# Designing a minibinder against ResA

The target is the bacterial thiol-disulfide oxidoreductase ResA.

Target sequence: MVLSFGNIGNPFWTREVQFLEKLHQQYASKGVVIVAVALDADRQAVKAFVEKYKLTLPVTVDNEKLTGAELYRVTALPTTIFTDRAHKVTLRQIGFSKQHEKLFEQEIQKLAQ

Starting binder sequence: MSALERFIDAVARGDKPVPKSIIDDFKKAIKSASIEELETALRAFNRIVAKKPKYVNLEVYEADHEANEVLVEKRRQQ

The two are predicted to dock like this:
Amino acid sequence: MVLSFGNIGNPFWTREVQFLEKLHQQYASKGVVIVAVALDADRQAVKAFVEKYKLTLPVTVDNEKLTGAELYRVTALPTTIFTDRAHKVTLRQIGFSKQHEKLFEQEIQKLAQ
Amino acid sequence: MSALERFIDAVARGDKPVPKSIIDDFKKAIKSASIEELETALRAFNRIVAKKPKYVNLEVYEADHEANEVLVEKRRQQ
């Protein structure tokens, strides 16, 4: 499973989520679940974000209890958590830029095996 | 008040773009900040932007991104 935590106004997270959408389209049939977790207070703004970027990957809102972010001890945003089928964290990535795209794809390839 | 705290306070006001001098002072201060100081500031930043996404400009997010990179590097050195 891949959980990407962020805010919709953050352009670094926007780029990450668009990249994860491509991986979602490529790996969803191979048993890898990719979820974007928005920590924003405004649910309508998150819905507009999904529509604007034509996202098909699951997008959830975790702003009311911050339960997902607390479970994985997420402090910096964006932060992306990769887990195997036993729910063990295999990679924790703080931040996102172009240089992380290969790292993400390689980790998702491992999780698809 | 520290440069990190001034940055957080300016973001929290949210009534105008954060002044460049506050952003620049933040970028300098994160380099010598402890991991605890960085995490405290980043948690505060995240709580603020969750409520006010319209008032956070690109330069503020670039500074936040740089703080993330500094945090990663400091953790590698431990």

All structures and effects described here come from a prediction model, not from measurement, and may not reflect real binding.

## Trial 1: Asp25Glu and Ala50Val

In the starting binder, the first parent, Asp25 in helix 2 has no steady target contact. Ala50 in helix 3 forms a backbone-to-backbone hydrogen bond with the target's Ala41.

In this variant, the binder's predicted hold on the target is stronger, and it becomes the parent. Val50 keeps the hydrogen bond and also rests against the target's Leu39, while Glu25 makes no contact. Binder Tyr61 gains a hydrogen bond to target Asn7, though binder Leu42 and Val49 loosen their contacts. Valine's extra nonpolar surface may help, but the substitutions are not tested separately.

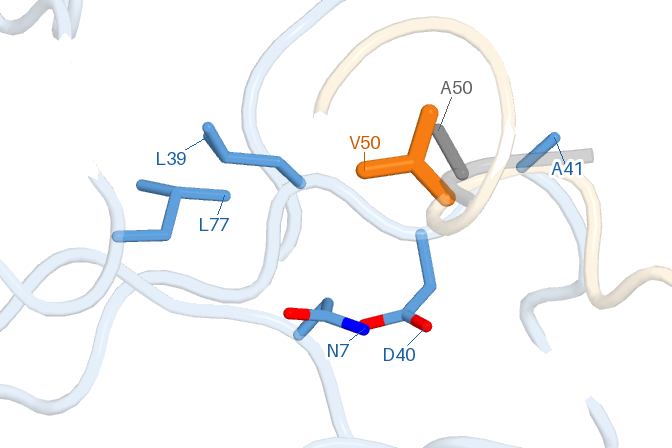
Ala50Val near target Asn7, Leu39, Ala41 and Leu77, with the old side chain in gray, the new one in orange and target residues in blue. These views use one predicted model apiece and draw its polar contacts as dashes; the description keeps to bonds found in a majority of the models.

## Trial 2: Pro17Lys and Asp64Gln

The binder's Pro17 lies in a loop without steady target contact. Asp64, in helix 4, only grazes the target's Asn10 and Leu77.

Introduced into the binder, the pair gives an improved predicted affinity and is carried forward. Gln64 hydrogen-bonds to the backbone of Leu77, Lys17 touches nothing on the target, and binder Leu58 now meets target Pro11. Glutamine is probably the useful change: it is longer than aspartate, and its amide can donate a hydrogen bond.

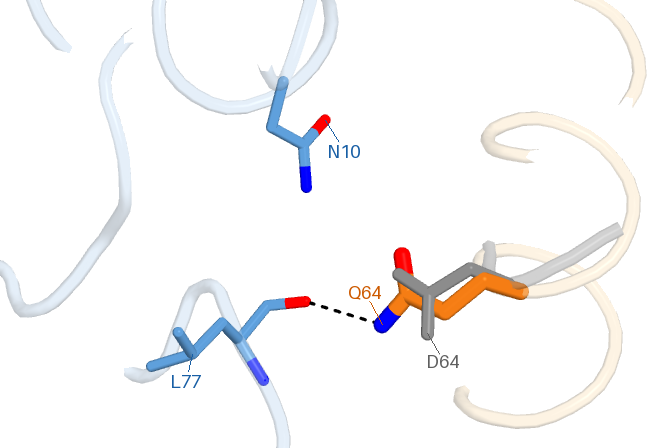
Asp64Gln with target Asn10 and Leu77.

## Trial 3: Asp9Glu and Glu69Gln

Asp9, in the binder's first helix, has no steady target contact, and Glu69 in helix 4 just brushes the target's Gln99.

Basically, these substitutions push predicted binding neither up nor down, so the parent stays. Neither new residue contacts the target steadily, which suggests that the touch on Gln99 is worth little.

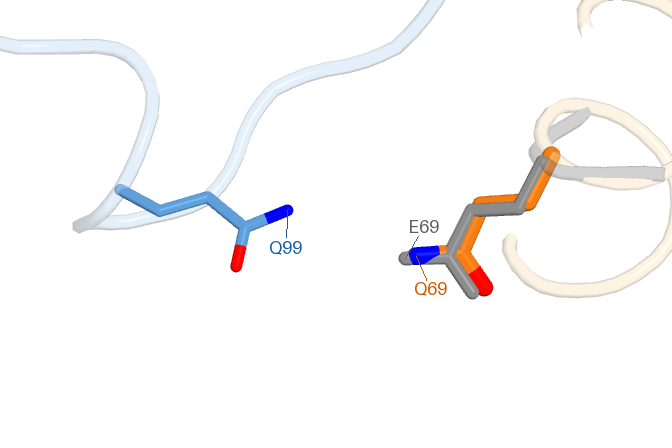
Glu69Gln with target Gln99.

## Trial 4: Val56Thr and Arg75Met

The binder's loop residue Val56 makes no steady target contact. Its Arg75, in helix 4, lightly touches the target's Thr75 and Ile94.

I'd call this pair neutral for predicted binding, and it is not kept. Thr56 makes no contact, and Met75 only skims Ile94. Removing the charge at binder position 75 seems insufficient to build a firmer contact.

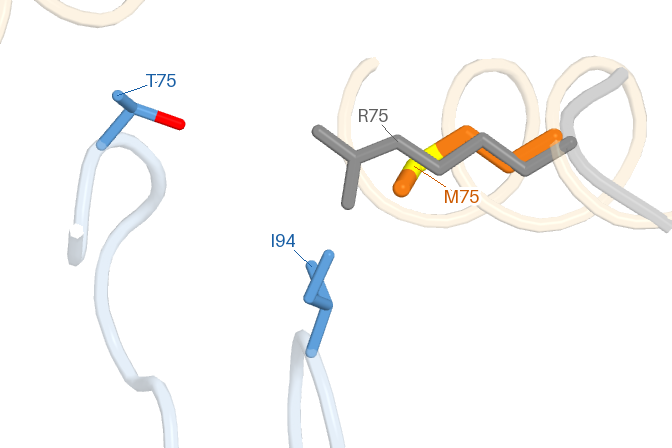
Arg75Met with target Thr75 and Ile94.

## Trial 5: Lys52Asn and Val60Leu

Lys52, in a binder loop, lies against the target's Ile8. Val60 in helix 4 has no steady target contact.

Relative to the parent, the pair leaves the modelled association about the same and is set aside. Neither new residue contacts the target. Binder Val50 and Leu58 lose their contacts, while binder Leu42, Val49 and Gln64 gain ones with target Ala76, Asn7 and Asn10, respectively. These shifts may roughly cancel.

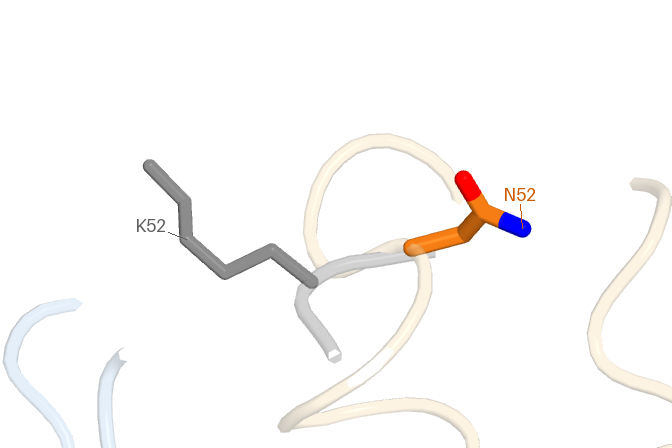
Lys52Asn, with the old binder laid onto the new pose and no target residue close enough to draw.

## Trial 6: Glu39Gln and Arg43Gly

Both positions are in the binder's helix 3. Glu39 has no steady target contact, whereas Arg43 leans on the target's Thr75.

This variant is predicted to be about as effective a binder as the parent, which is retained. Gln39 makes no contact, Gly43 hardly reaches Thr75, and binder Gln64 adds a hydrogen bond to target Asn10. The arginine side chain appears dispensable.

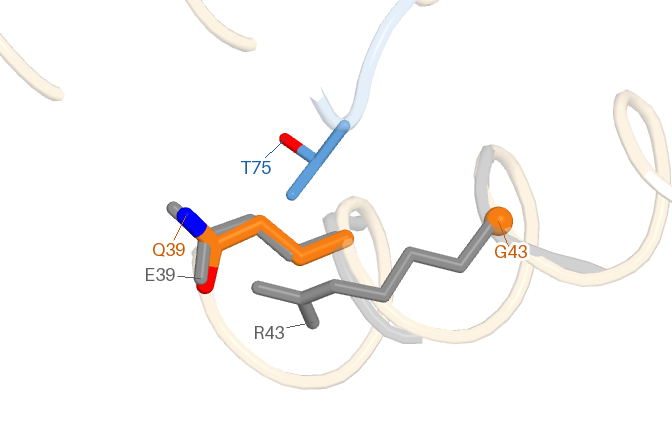
Arg43Gly and Glu39Gln with target Thr75.

## Trial 7: Leu58Lys and Glu62Gln

In the binder's helix 4, Leu58 sits against the target's Pro11 and Glu62 against its Phe12.

With these substitutions, the binder's predicted hold is essentially unchanged, and the parent stands. Lys58 leaves Pro11, and Gln62 only grazes Phe12. Both original contacts are probably peripheral.

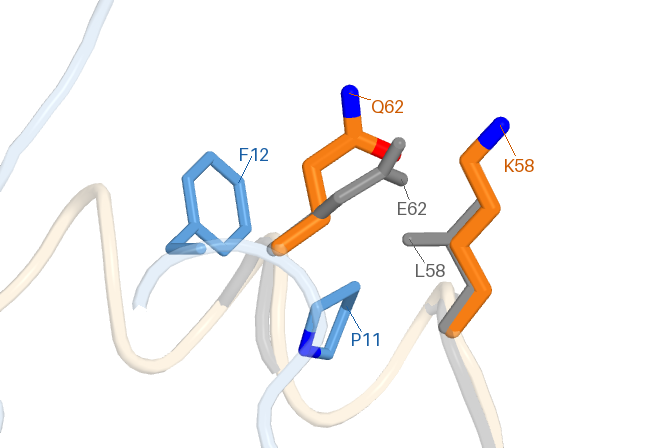
Glu62Gln and Leu58Lys with target Pro11 and Phe12.

## Trial 8: Val50Ala, Lys52Glu and His65Gln

The binder's Val50 touches target Leu39 and bonds to the Ala41 backbone. Binder Lys52 contacts target Ile8, and His65 in helix 4 contacts target Phe12.

Together, the three give a severely compromised predicted affinity and are discarded. Yet Ala50 keeps both interactions and adds target Leu66, and Gln65 still meets Phe12. Glu52 loses Ile8, but so did Asn52 without evident cost. The contacts do not explain the drop, and no single substitution can be blamed.

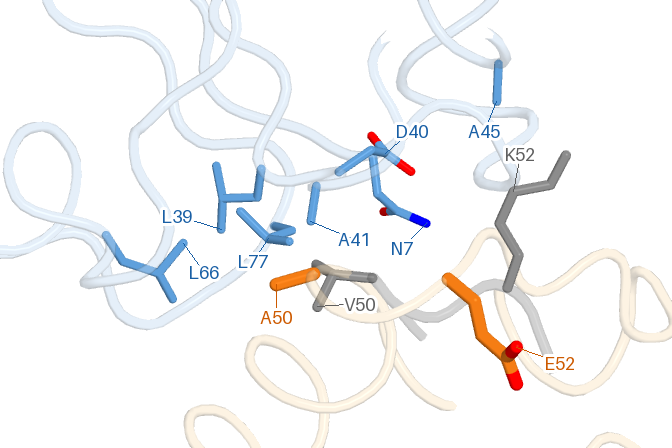
Val50Ala and Lys52Glu, with target residues including Leu39, Ala41, Ala45 and Leu66.

## Trial 9: Val56Gly and Leu58Pro

The binder's Val56 has no steady target contact, while Leu58 rests on the target's Pro11.

Basically, the pair leaves predicted binding where it was, and the parent continues. Neither new residue contacts the target, but binder Tyr55 now meets target Gly9, and binder Gln64 bonds to target Asn10. Glycine and proline have very different backbone preferences from the residues they replace, so this stretch seems tolerant.

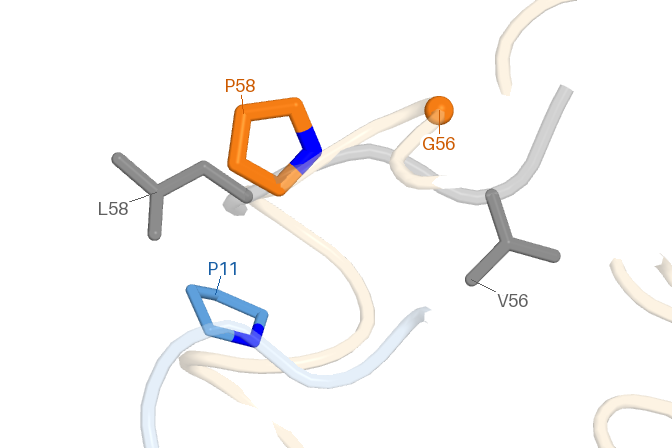
Leu58Pro and Val56Gly with target Pro11.

## Trial 10: Leu42Tyr and Val49Leu

In the binder's helix 3, Leu42 makes slight contact with the target's Thr75 and Ala76, and Val49 with its Asn7.

I'd call this pair a heavy loser for predicted binding, and it is dropped. The model cannot place the binder with confidence, so no new contacts can be described. Both side chains grow, and crowding is a possible cause: a light contact need not mean spare room.

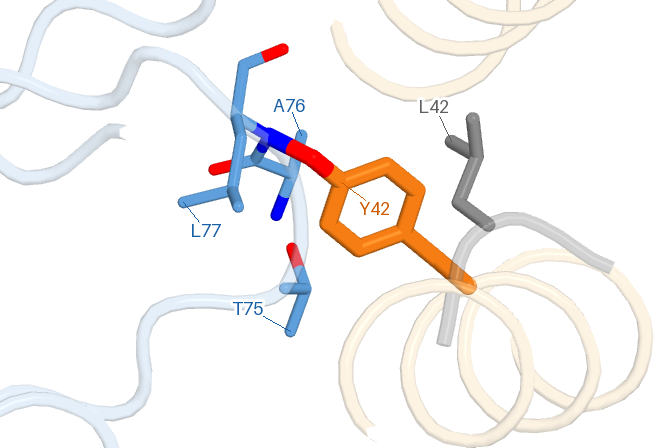
Leu42Tyr with target Thr75, Ala76 and Leu77.

## Trial 11: Arg43Leu and Val72Gly

The binder's Arg43 contacts target Thr75, and Val72 in helix 4 lies against target Ile94.

Relative to the parent, these substitutions scarcely alter the computed association and are not adopted. Leu43 keeps the Thr75 contact, while Gly72 only brushes Ile94. Binder Leu71 now meets Ile94, binder Asn68 meets target Gly95, and binder Gln64 bonds to target Asn10. Neighbours may thus compensate for the missing valine.

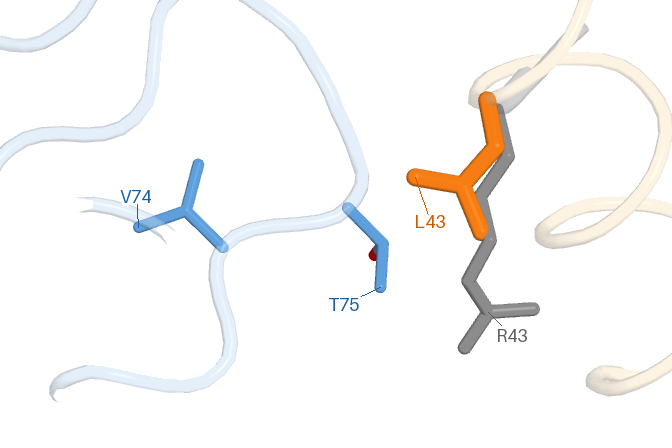
Arg43Leu with target Val74 and Thr75.

## Trial 12: Lys52Asn, Val56Thr and Arg75Tyr

In the parent, Lys52 contacts target Ile8, Val56 has no steady contact, and Arg75 grazes target Thr75 and Ile94.

This variant is predicted to be a stronger binder and becomes the parent. Tyr75 settles against Ile94, Thr56 brushes target Gly9, and Asn52 makes no contact. Binder Pro53 now meets target Ile8 and Ala45, while binder Leu58 leaves target Pro11.

Both loop substitutions appeared in neutral trials, which points toward the tyrosine, whose flat ring suits a nonpolar side chain such as isoleucine. A joint effect with the loop remains possible.

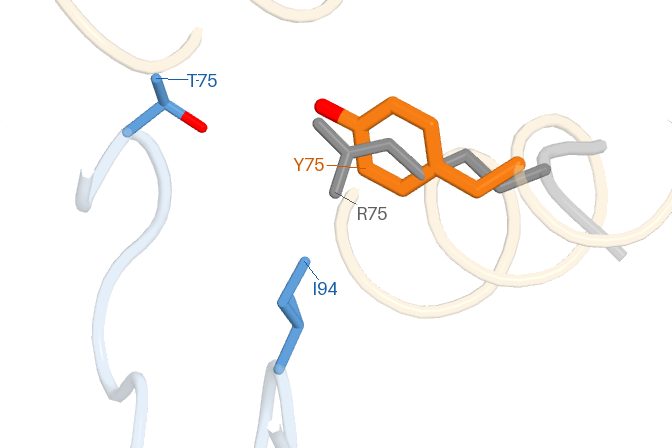
Arg75Tyr with target Thr75 and Ile94.

## Trial 13: Leu42Arg and Val72Phe

The binder's Leu42 lightly touches target Thr75 and Ala76, and Val72 contacts target Ile94.

In this variant, the binder's predicted hold is far weaker, so the parent stays. No reliable arrangement of the complex emerges. A long, charged residue may fit poorly at position 42, or phenylalanine may crowd Ile94; the trial cannot distinguish these.

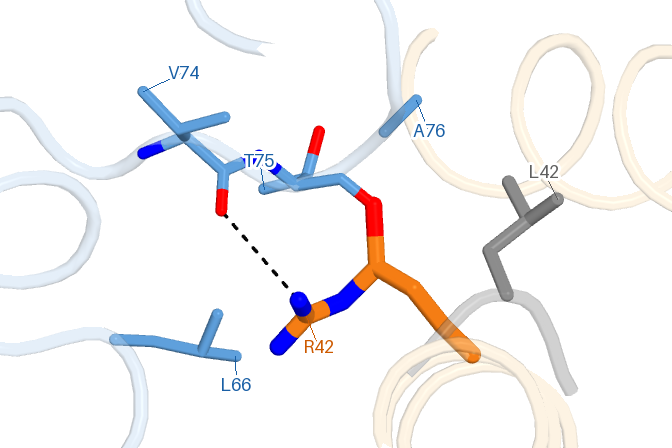
Leu42Arg with target Leu66, Val74, Thr75 and Ala76.

## Trial 14: Tyr61Phe, Glu62Trp and Gln64Glu

In the binder's helix 4, Tyr61 hydrogen-bonds to target Asn7 and covers target Gly9, Asn10, Pro11 and Phe12. Binder Glu62 touches Phe12, and Gln64 bonds to the backbone of target Leu77.

Introduced together, the substitutions give a compromised predicted affinity and are not kept. Phe61 covers the same residues but lacks the hydroxyl that bonds to Asn7. Trp62 still touches Phe12. Glu64, whose carboxylate cannot normally donate a hydrogen bond, bonds to Asn10 instead of Leu77. Losing the original hydrogen bonds is a plausible cause, though the bulky tryptophan may contribute.

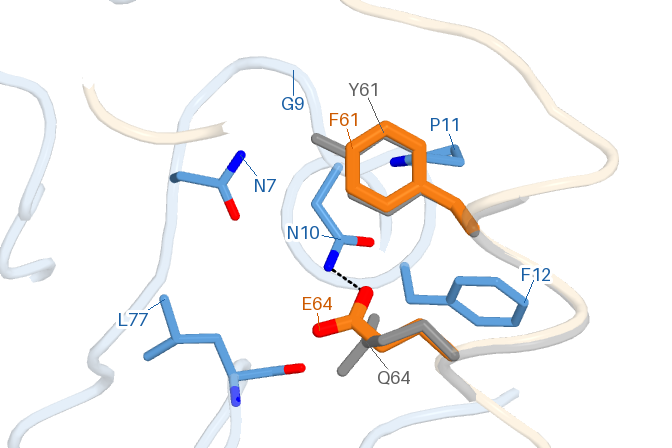
Tyr61Phe and Gln64Glu with target Asn7, Gly9 through Phe12, and Leu77.

## Trial 15: Glu62Ser and Glu69Gly

The binder's Glu62 lies against target Phe12, and Glu69 skims target Gln99.

Basically, this pair moves predicted binding very little, and the parent is retained. Ser62 only grazes Phe12, and Gly69 has no steady contact. As in trials 3 and 7, neither glutamate seems necessary.

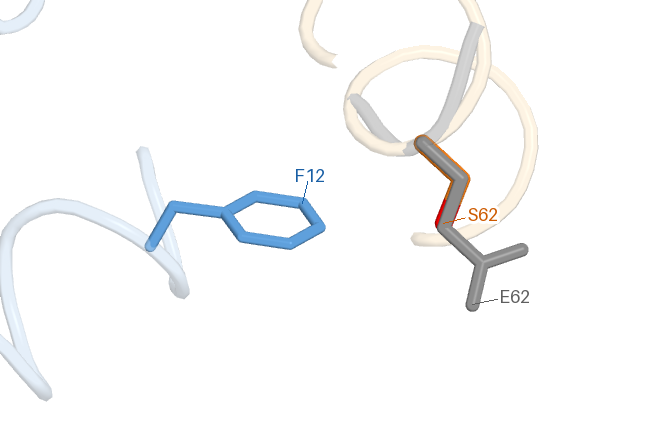
Glu62Ser with target Phe12.

## Trial 16: Tyr61Glu, Glu62Val and Tyr75Trp

The binder's Tyr61 bonds to target Asn7 and spans target Gly9 through Phe12. Binder Glu62 touches Phe12, and Tyr75 rests on target Ile94.

I'd call this combination a major loser for predicted binding, and it is discarded. Glu61 bonds to Asn10 and touches Pro11, but gives up Asn7, Gly9 and Phe12. Val62 retains Phe12, Trp75 loses Ile94, and binder Pro53 leaves target Ala45. The loss probably reflects reduced aromatic contact at both sites, with the shares unknown.

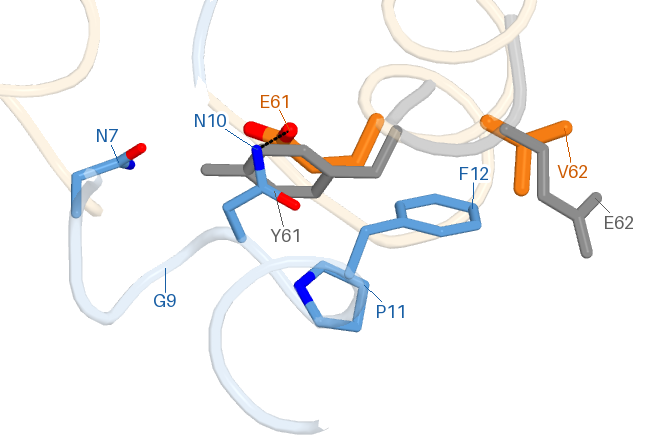
Tyr61Glu and Glu62Val with target Asn7 and Gly9 through Phe12.

## Trial 17: Leu42Phe and Asn46Glu

In the binder's helix 3, Leu42 brushes target Thr75 and Ala76. Asn46 hydrogen-bonds to the Thr75 backbone and touches target Leu77.

Relative to the parent, the pair weakens the predicted association and is not adopted. Phe42 makes fuller contact with Thr75 and Ala76. Glu46 still touches Leu77 but loses the backbone bond, and binder Gln64 loses its bond to Leu77 as well. The added nonpolar contact apparently does not make up for these losses.

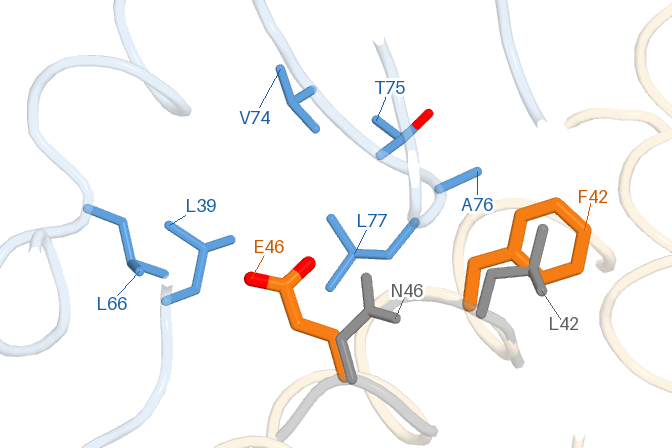
Asn46Glu and Leu42Phe, with target residues including Thr75, Ala76 and Leu77.

## The final design and what ResA favors

The best design comes from trial 12 and is predicted to bind far better than the start, with a confidently modelled interface. It carries Pro17Lys, Asp25Glu, Ala50Val, Lys52Asn, Val56Thr, Asp64Gln and Arg75Tyr.

Final binder sequence: MSALERFIDAVARGDKKVPKSIIDEFKKAIKSASIEELETALRAFNRIVVKNPKYTNLEVYEAQHEANEVLVEKYRQQ

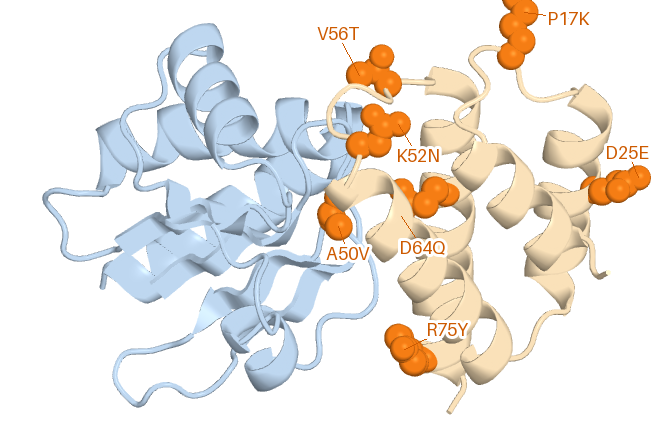
The final complex, with the target in pale blue, the binder in pale orange and side chains that differ from the start as orange spheres.

The predictions favor neutral amides at binder positions 46, 64 and 68, where they hydrogen-bond to the target backbone at Thr75 and Leu77, although Asn68 is never varied. They favor tyrosine at binder position 61, with its ring across target Gly9 through Phe12 and its hydroxyl at Asn7.

Nonpolar contacts complete the modelled interface: binder Val50 on target Leu39, beside its backbone bond to Ala41; binder Pro53 on target Ile8 and Ala45; and binder Val72 and Tyr75 on target Ile94. Binder His65, beside target Phe12, is prudently kept. Binder positions 43, 56, 58 and 69 tolerate varied side chains, and 62 accepts glutamine or serine.

The predictions disfavor variants with glutamate at binder positions 46, 52, 61 or 64, with larger residues at 42, 49 or 72, or with tryptophan at 62 or 75. Each of these is tested only alongside other substitutions, so they are cautions rather than rules.